The starting design was a 122-residue nanobody that sat against a helix and a neighboring loop of its target, a DUF2787 domain-containing protein from Desulfobacteraceae. Nothing was measured: all structures and outcomes described here were computed predictions.

Target sequence: MNIQQHTYPLPVSESLLNILEQEIQKSDVSGNHPTIVNFRDPKYSPETGGFHPVEVMVSATGEILYITDFAYVGYPAELAKDIDFDFSMGVTQCYGQEYSICQNQTLFNIWQENFCCYYDMGIYKISVTEVK

Starting nanobody, numbered sequentially rather than by an antibody scheme: DVQLVESGGGSVQAGGSLRLSCAASGRTSSIFALAWFRQAPGKEREFVVAIIRDNGNTSYADSVKGRFTISVDNAKDTVYLQMNSLKPEDTAVYYCAAVIGEGKGYSPYIYWGLGTQVTVSS

A model of the two together, with the target as the first chain:
């Protein structure tokens, strides 16, 4: 499955696209269904902190549908959306508030640069799952 | 805050060697990982190598495996990059990066150095 580059309202980098393509290609998924790529730091906990889990959904045609960063919140702590870039609906959610996705270009650029750096450093354990 | 100062850059002929240093100061006890990135003119910054401070695990970009070696002197809070068998395509500004580690409720944060120029002539 090739990830489409040219249709996004945010400046998705070549690095991010390459990460998604590589991880999907390494997996044994057919590429005929929407696919979720999950990036997780096994040591992340509410007590110690760490690297937030990230989930990316890609359509059967290779379009990024959303990118979600999760954090532990509340008491007792539970994982919840921290930052959500919803490309299919054209919105961004931050702390429960919704914005037009185009208005958060700076946030996306900072988030994307850090995510790609953490991936390159070998921080994440990665799983790929088809949505059937 | 962490401050990072790179040194050891310069010019060398292809096939030569250079050793880069990055001295960390400030809140260095919180450093979880140290890394080198590089940026050639007109290109995006790219990953070179990282080392996880607590266990010494390393991750190298494929383009530098076997030629570059990262090491850390924890007593001096200094990371080194030994670069051997240099090629013209290694020409770039090399940046040191420090990932500040975990505390309760703390998210990771990256500090960057100002960079040091490496030029490899054919």

The binder's framework aromatics F37, F47 and W112 together covered C117, D120 and M121 on the target helix, while its R45 formed a salt bridge with target E113. From CDR3, I110 rested on the same helix, V99 reached between target F51, Y118 and M121, and P108 lay against the target loop at G50 and F51. Each design was made from the running best, initially this nanobody, and its swaps were carried forward only if it was predicted to do better.

Grafting I110T onto the running best greatly loosened its predicted grip on the target. The isoleucine had packed against target N114, C117 and Y118, whereas the threonine variant could not be placed reliably. Threonine is smaller and more polar, which suggested that this patch of helix needed a substantial hydrophobic partner.

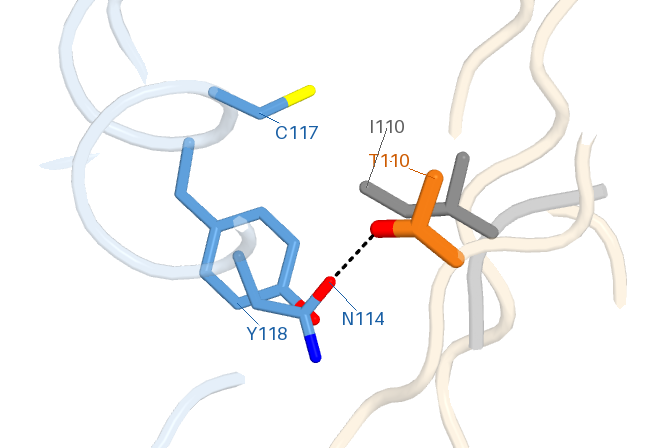
I110T beside target N114, C117 and Y118, with the old side chain gray, the new one orange and target residues blue. The close-ups each come from a single predicted structure, whose polar contacts are dashed; only those that persist from model to model count as bonds in the text.

V99S+G103D+G105E+Y106F was predicted to leave the binder holding the target less tightly. Of these CDR3 residues, V99 had nestled against target F51, Y118 and M121, while the others only grazed the target loop. No dependable pose emerged. Losing valine's nonpolar contact was a plausible cause, but could not be separated from replacing the flexible glycines or the tyrosine.

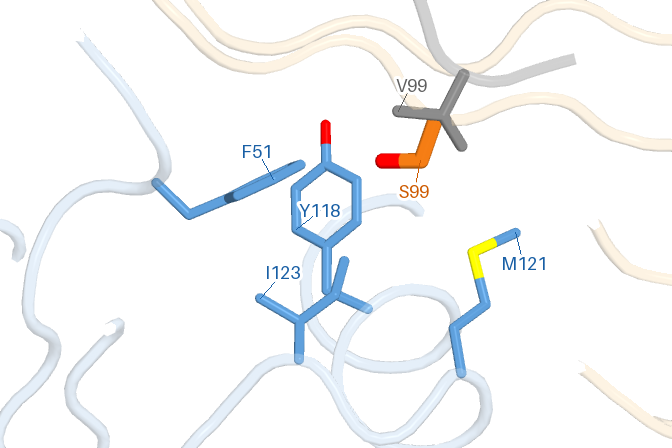
V99S with target F51, Y118, M121 and I123.

Against the target, the F32Y+E102R+P108S+I110V form was predicted to perform far worse than the running best. Binder F32, in CDR1, and P108 had both leaned on target F51, and I110 on the helix; E102 had no steady partner. The variant's placement was uncertain, perhaps because packing on loop and helix was disturbed at once.

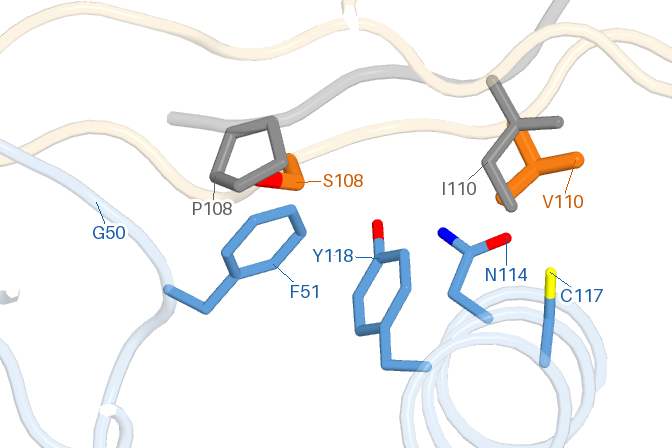
P108S+I110V with target G50, F51, N114, C117 and Y118.

For A35S+G103A+Y106G+I110A, the predicted outcome was a large loss of affinity. Binder A35, G103 and Y106 had made only glancing contacts, leaving I110 as the one firmly packed residue changed. No reliable complex was obtained. Alanine's methyl group would cover little of the target helix, consistent with the threonine result, although the other swaps may have contributed.

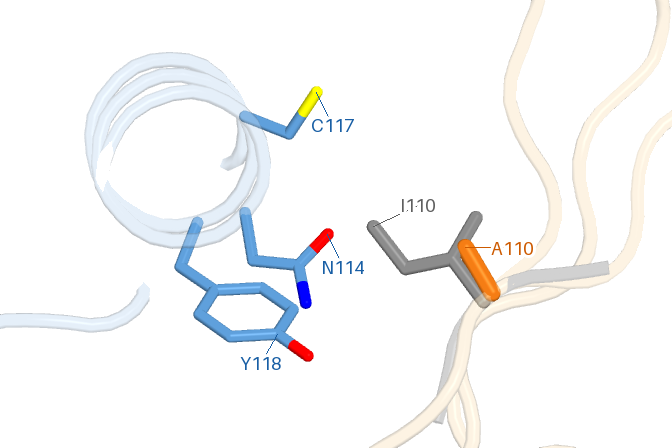
I110A, overlaid on the earlier design's pose, with target N114, C117 and Y118.

Given F32I+S59Y+E102H+P108V, the variant was expected to fall far short of the running best in binding the target. Binder S59, in CDR2, had merely brushed target D120 and M121, but F32 and P108 had both packed on target F51. Removing their rings may have spoiled that fit, though there was no trustworthy pose to confirm it.

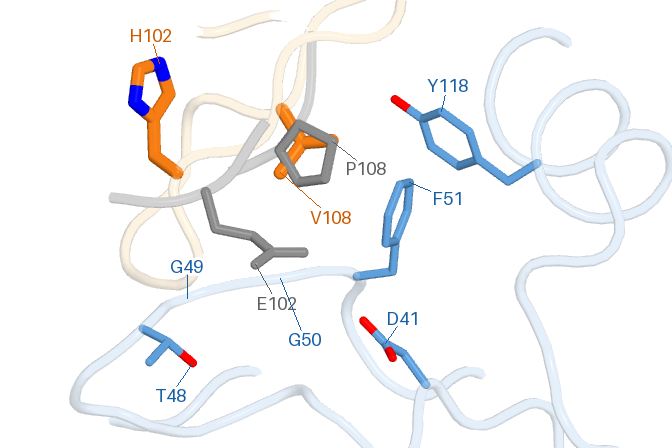
P108V+E102H, overlaid on the earlier design's pose, with target D41, T48 to F51 and Y118.

With F32E+Y106F+Y109W+I110K in place, modelled engagement of the target was far worse than for the running best. The binder's Y106 and Y109 had touched the target only lightly, whereas F32 and I110 had supplied hydrophobic packing. The variant found no convincing position, possibly because burying charged side chains at those sites would cost them their hydration.

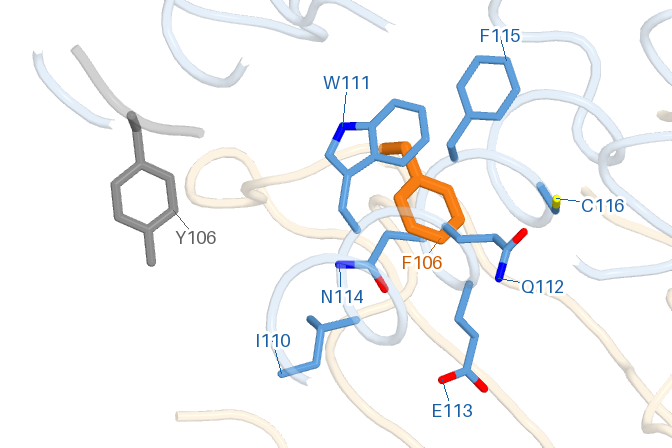
Y106F, overlaid on the earlier design's pose, with target residues I110 to C116.

Grafting G101V onto the running best greatly improved its predicted grip on the target. The CDR3 glycine had made no steady contact, but valine packed against target F51, while binder K104 lost its contact with target E47. Covering more of the aromatic ring probably helped, and a branched residue may also have stiffened CDR3. G101V was carried forward.

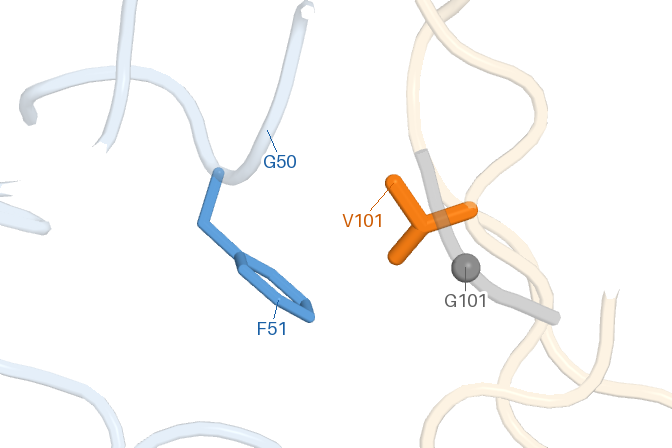
G101V with target G50 and F51.

A33V+K104A+G105S+S107P was predicted to leave the binder holding the target more tightly. Where K104 had skimmed the target loop, A104 made backbone hydrogen bonds to target Y44 and H52 and packed against Y44, P46 and Y72. Previously unengaged positions joined in: S105 hydrogen-bonded to the backbone of target Y72, and V33, in CDR1, met target F51. P107 gave up serine's hydrogen bond to target H52, but the backbone of binder Y106 gained one.

Meanwhile, binder V101 moved from target F51 to G49 and G50, binder F32 left target I123, and binder P108 left target G50. A small residue at 104 may have let CDR3 settle closer, although no swap was isolated. All four were carried forward.

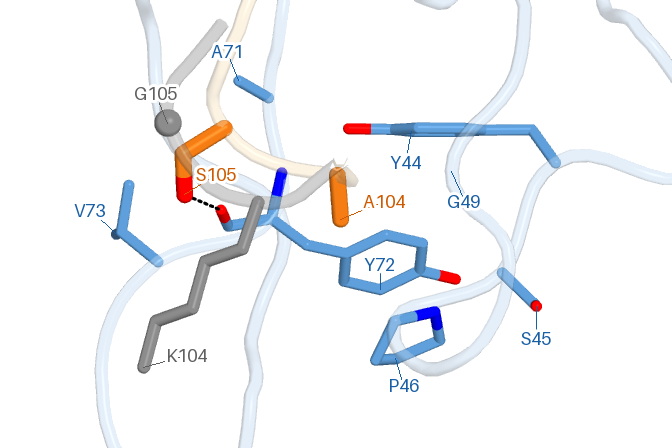
K104A+G105S, with the old binder overlaid on the new pose, near target Y44 to P46, G49 and A71 to V73.

Against the target, the G103D+A104V+P108R+I110L form was predicted to perform far worse than the running best. L110 preserved the helix contacts, but D103, V104 and R108 had no steady partners, and the hydrogen bonds from binder S105 and Y106 disappeared. P108 had packed on target F51 and Y118, so its replacement, or extra bulk at 103 and 104, may have displaced this stretch of CDR3.

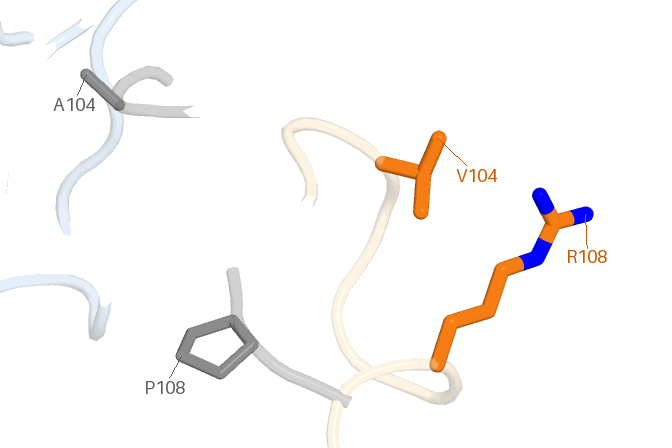
A104V+P108R, with the old binder overlaid on the new pose and no target residue near enough to draw.

For A104K+S105G+P108G+I110L, the predicted outcome was a large loss of affinity. The restored lysine lay against target P46 and E47, and the hydrogen bonds to target Y44, H52 and Y72 were gone. G108 kept a backbone hydrogen bond to target Y118 but lacked proline's packing; binder L110 lost target Y118, and binder V33 shifted from target F51 to M121. This pointed to a weakened hold by CDR3 as a whole.

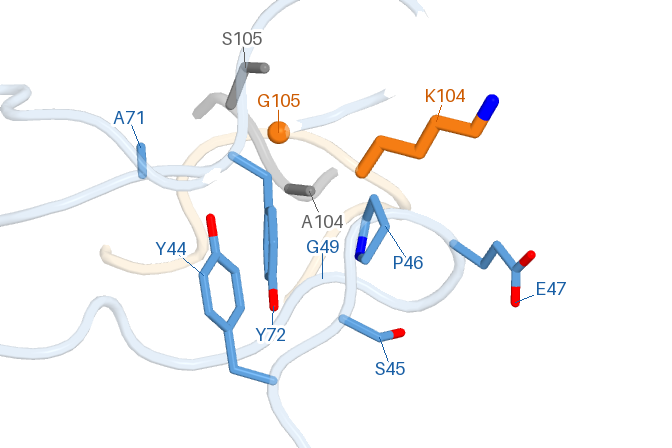
A104K+S105G with target Y44 to E47, G49, A71 and Y72.

Given A35L+I52R+P107M+P108V, the variant was expected to bind far less well than the running best. Binder I52, in CDR2, had rested on target I123 and P108 on target F51 and Y118, while A35 and P107 made marginal contacts. The new pose was unreliable. Charge at a nonpolar contact and the loss of both backbone-restraining prolines were each possible causes.

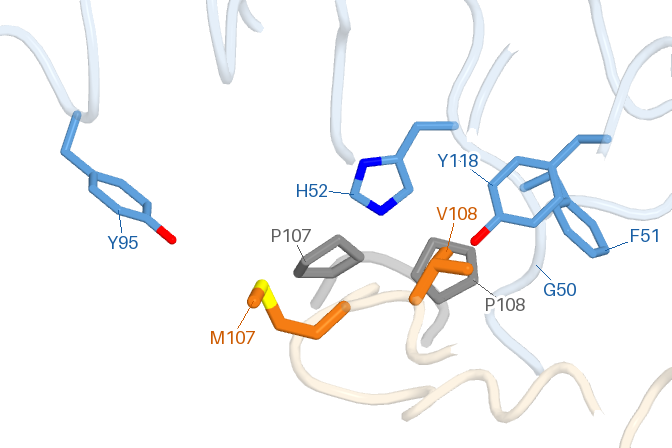
P108V+P107M, overlaid on the earlier design's pose, with target G50, F51, H52, Y95 and Y118.

With A50Y+I52M+S105I+Y109T in place, the target was predicted to be engaged about as well as by the running best. In CDR2, Y50 kept alanine's contact with target M121 and reached I123, which binder M52 had released. I105 lost the hydrogen bond to target Y72, T109 stayed peripheral, and binder V33, V99 and I110 each shed some packing. The tyrosine may have offset these losses, but the swaps were not retained.

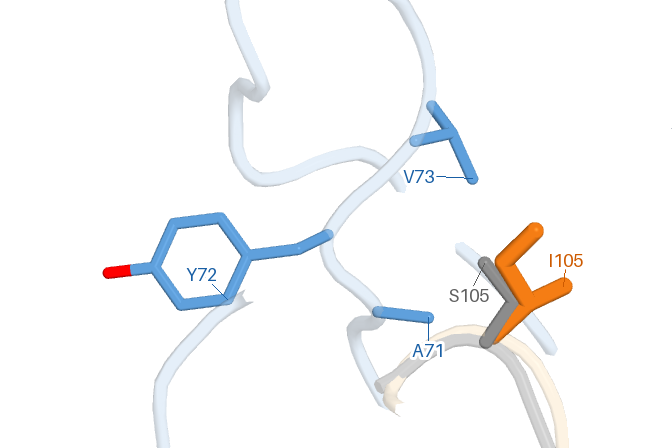
S105I with target A71, Y72 and V73.

Grafting I52L+N55R+G103A+Y106P onto the running best greatly weakened its predicted grip. L52 still met target I123 and A103 only skimmed the target loop, but R55 brought positive charge close to target K43. Proline, lacking an amide hydrogen, lost the backbone bond from position 106 to target H52, and binder A104 came away from target Y44 and P46. Repulsion, a distorted CDR3 or both could have been responsible.

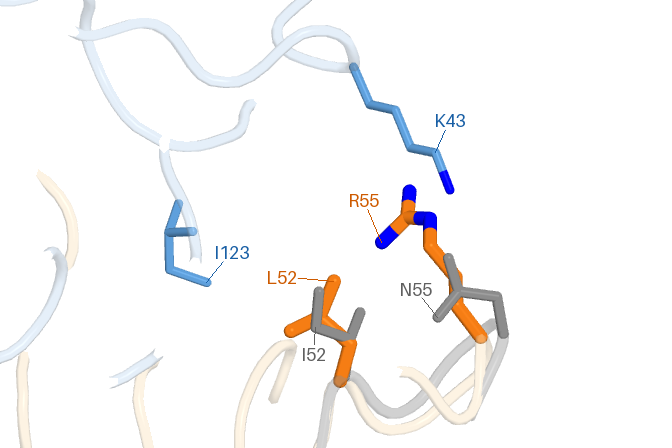
N55R+I52L with target K43 and I123.

N55Q+P107E+P108I+I110V was predicted to leave the binder holding the target much less tightly. Binder N55 and P107 had only grazed target K43 and H52, respectively, whereas P108 and I110 had packed around target Y118. No reliable placement was found, perhaps because a more flexible CDR3 was combined with a smaller side chain on the helix.

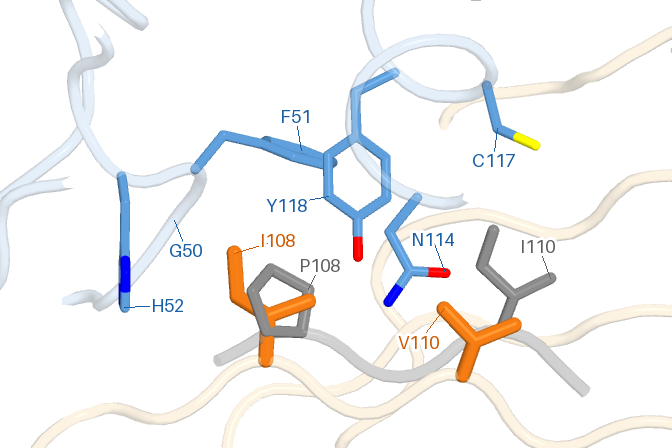
P108I+I110V with target G50, F51, H52, N114, C117 and Y118.

Against the target, the V33N+S59K+Y109W+I110V form was predicted to perform worse than the running best. Several contacts were gained: K59 hydrogen-bonded to the backbone of target D120, W109 reached the target's own I110, and binder V101 returned to target F51. However, N33 lost target F51, V110 lost target C117, and binder E44 approached the like-charged target E14 while bonding to S15. The additions apparently did not repay the lost hydrophobic packing.

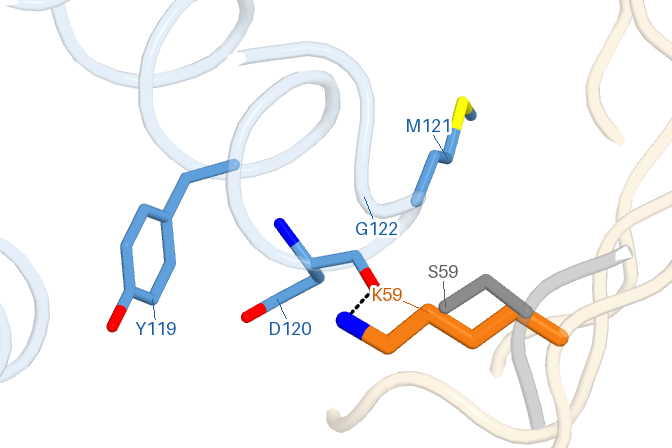
S59K with target Y119, D120, M121 and G122.

For S30L+Y106R+Y109L+I110L, the predicted outcome was a gain of affinity. Each new residue behaved much like its predecessor: L30 had no steady partner, R106 kept the backbone hydrogen bond to target H52, L109 brushed target Y118, and L110 covered target N114, C117 and Y118. Binder P108 lost its backbone bond to target Y118. The contacts did not explain the gain. All four swaps were carried forward.

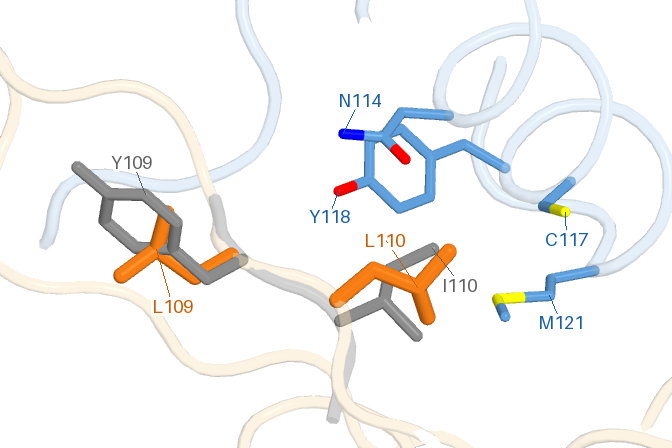
I110L+Y109L with target N114, C117, Y118 and M121.

Given N55D, the variant was expected to roughly equal the running best in binding the target. Aspartate turned a faint contact between CDR2 and target K43 into a salt bridge. Such pairs often yield little at an interface's edge, where water competes for both charges, and that may have applied here. The swap was not kept.

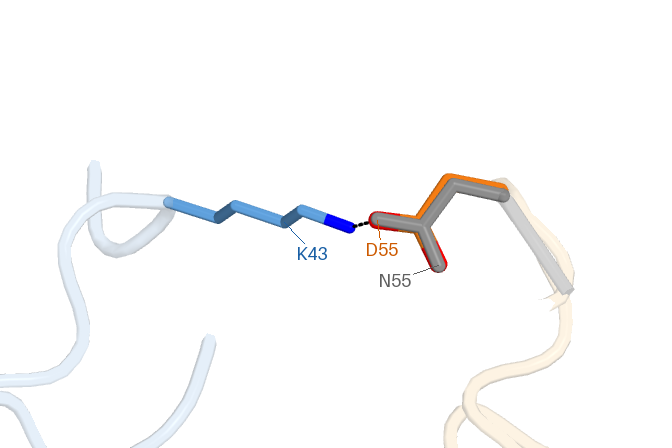
N55D with target K43.

With N57S in place, modelled engagement of the target was on a par with the running best. Neither asparagine nor serine made a lasting contact from this CDR2 position, which probably explained the indifference. N57 was retained.

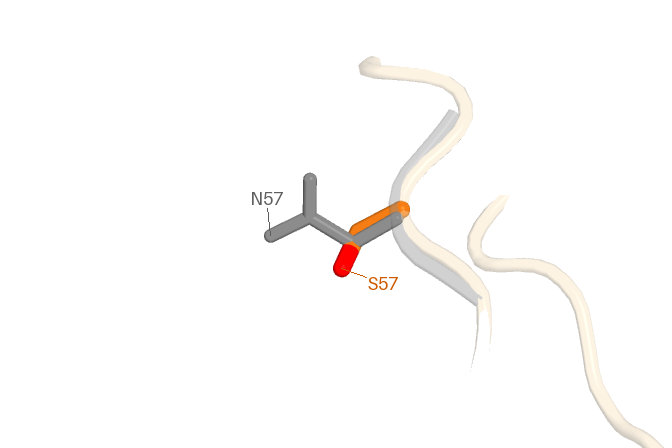
N57S, with no target residue near enough to draw.

The best design overall carried S30L+A33V+G101V+K104A+G105S+Y106R+S107P+Y109L+I110L. It had a confidently modelled interface and was predicted to bind far better than the starting nanobody.

Final sequence: DVQLVESGGGSVQAGGSLRLSCAASGRTSLIFVLAWFRQAPGKEREFVVAIIRDNGNTSYADSVKGRFTISVDNAKDTVYLQMNSLKPEDTAVYYCAAVIVEGASRPPLLYWGLGTQVTVSS

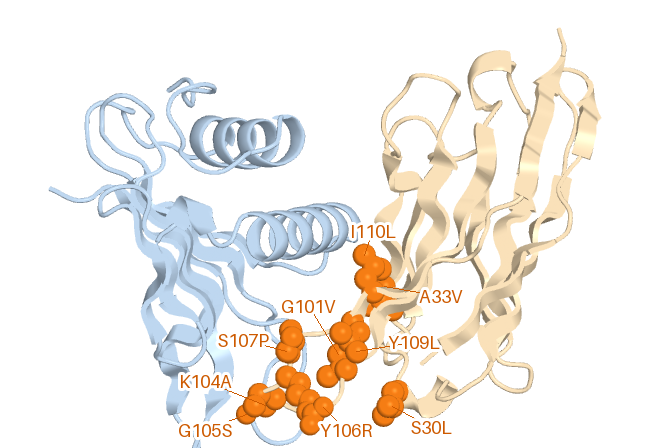
The whole final complex, with the target pale blue, the binder pale orange and side chains that differ from the start as orange spheres.

The predictions favored hydrophobic cover from the target helix across to F51. Binder F37, F47, A50, V99 and W112 supplied it on the helix, flanked by R45 pairing with target E113 and I52 resting on target I123. Binder position 110 was best served by leucine or isoleucine; every design with a smaller, polar or charged residue there lost ground, although only threonine was tested alone. Around target G49 to F51, the favored binder residues were F32, P108 and valines at 33, 99 and 101, with G101V the only gain traceable to a single swap.

Along CDR3, the predictions favored a small residue at 104 and a backbone at 104 and 106 free to hydrogen-bond to the target loop, while serine's bond from 105 appeared dispensable in one combination. They disfavored designs that replaced P108, put proline at 106, introduced charge into hydrophobic contacts or set arginine beside target K43, though these changes always came with others. An added peripheral salt bridge brought no clear predicted benefit, so the priority was to preserve nonpolar packing and the close approach of CDR3.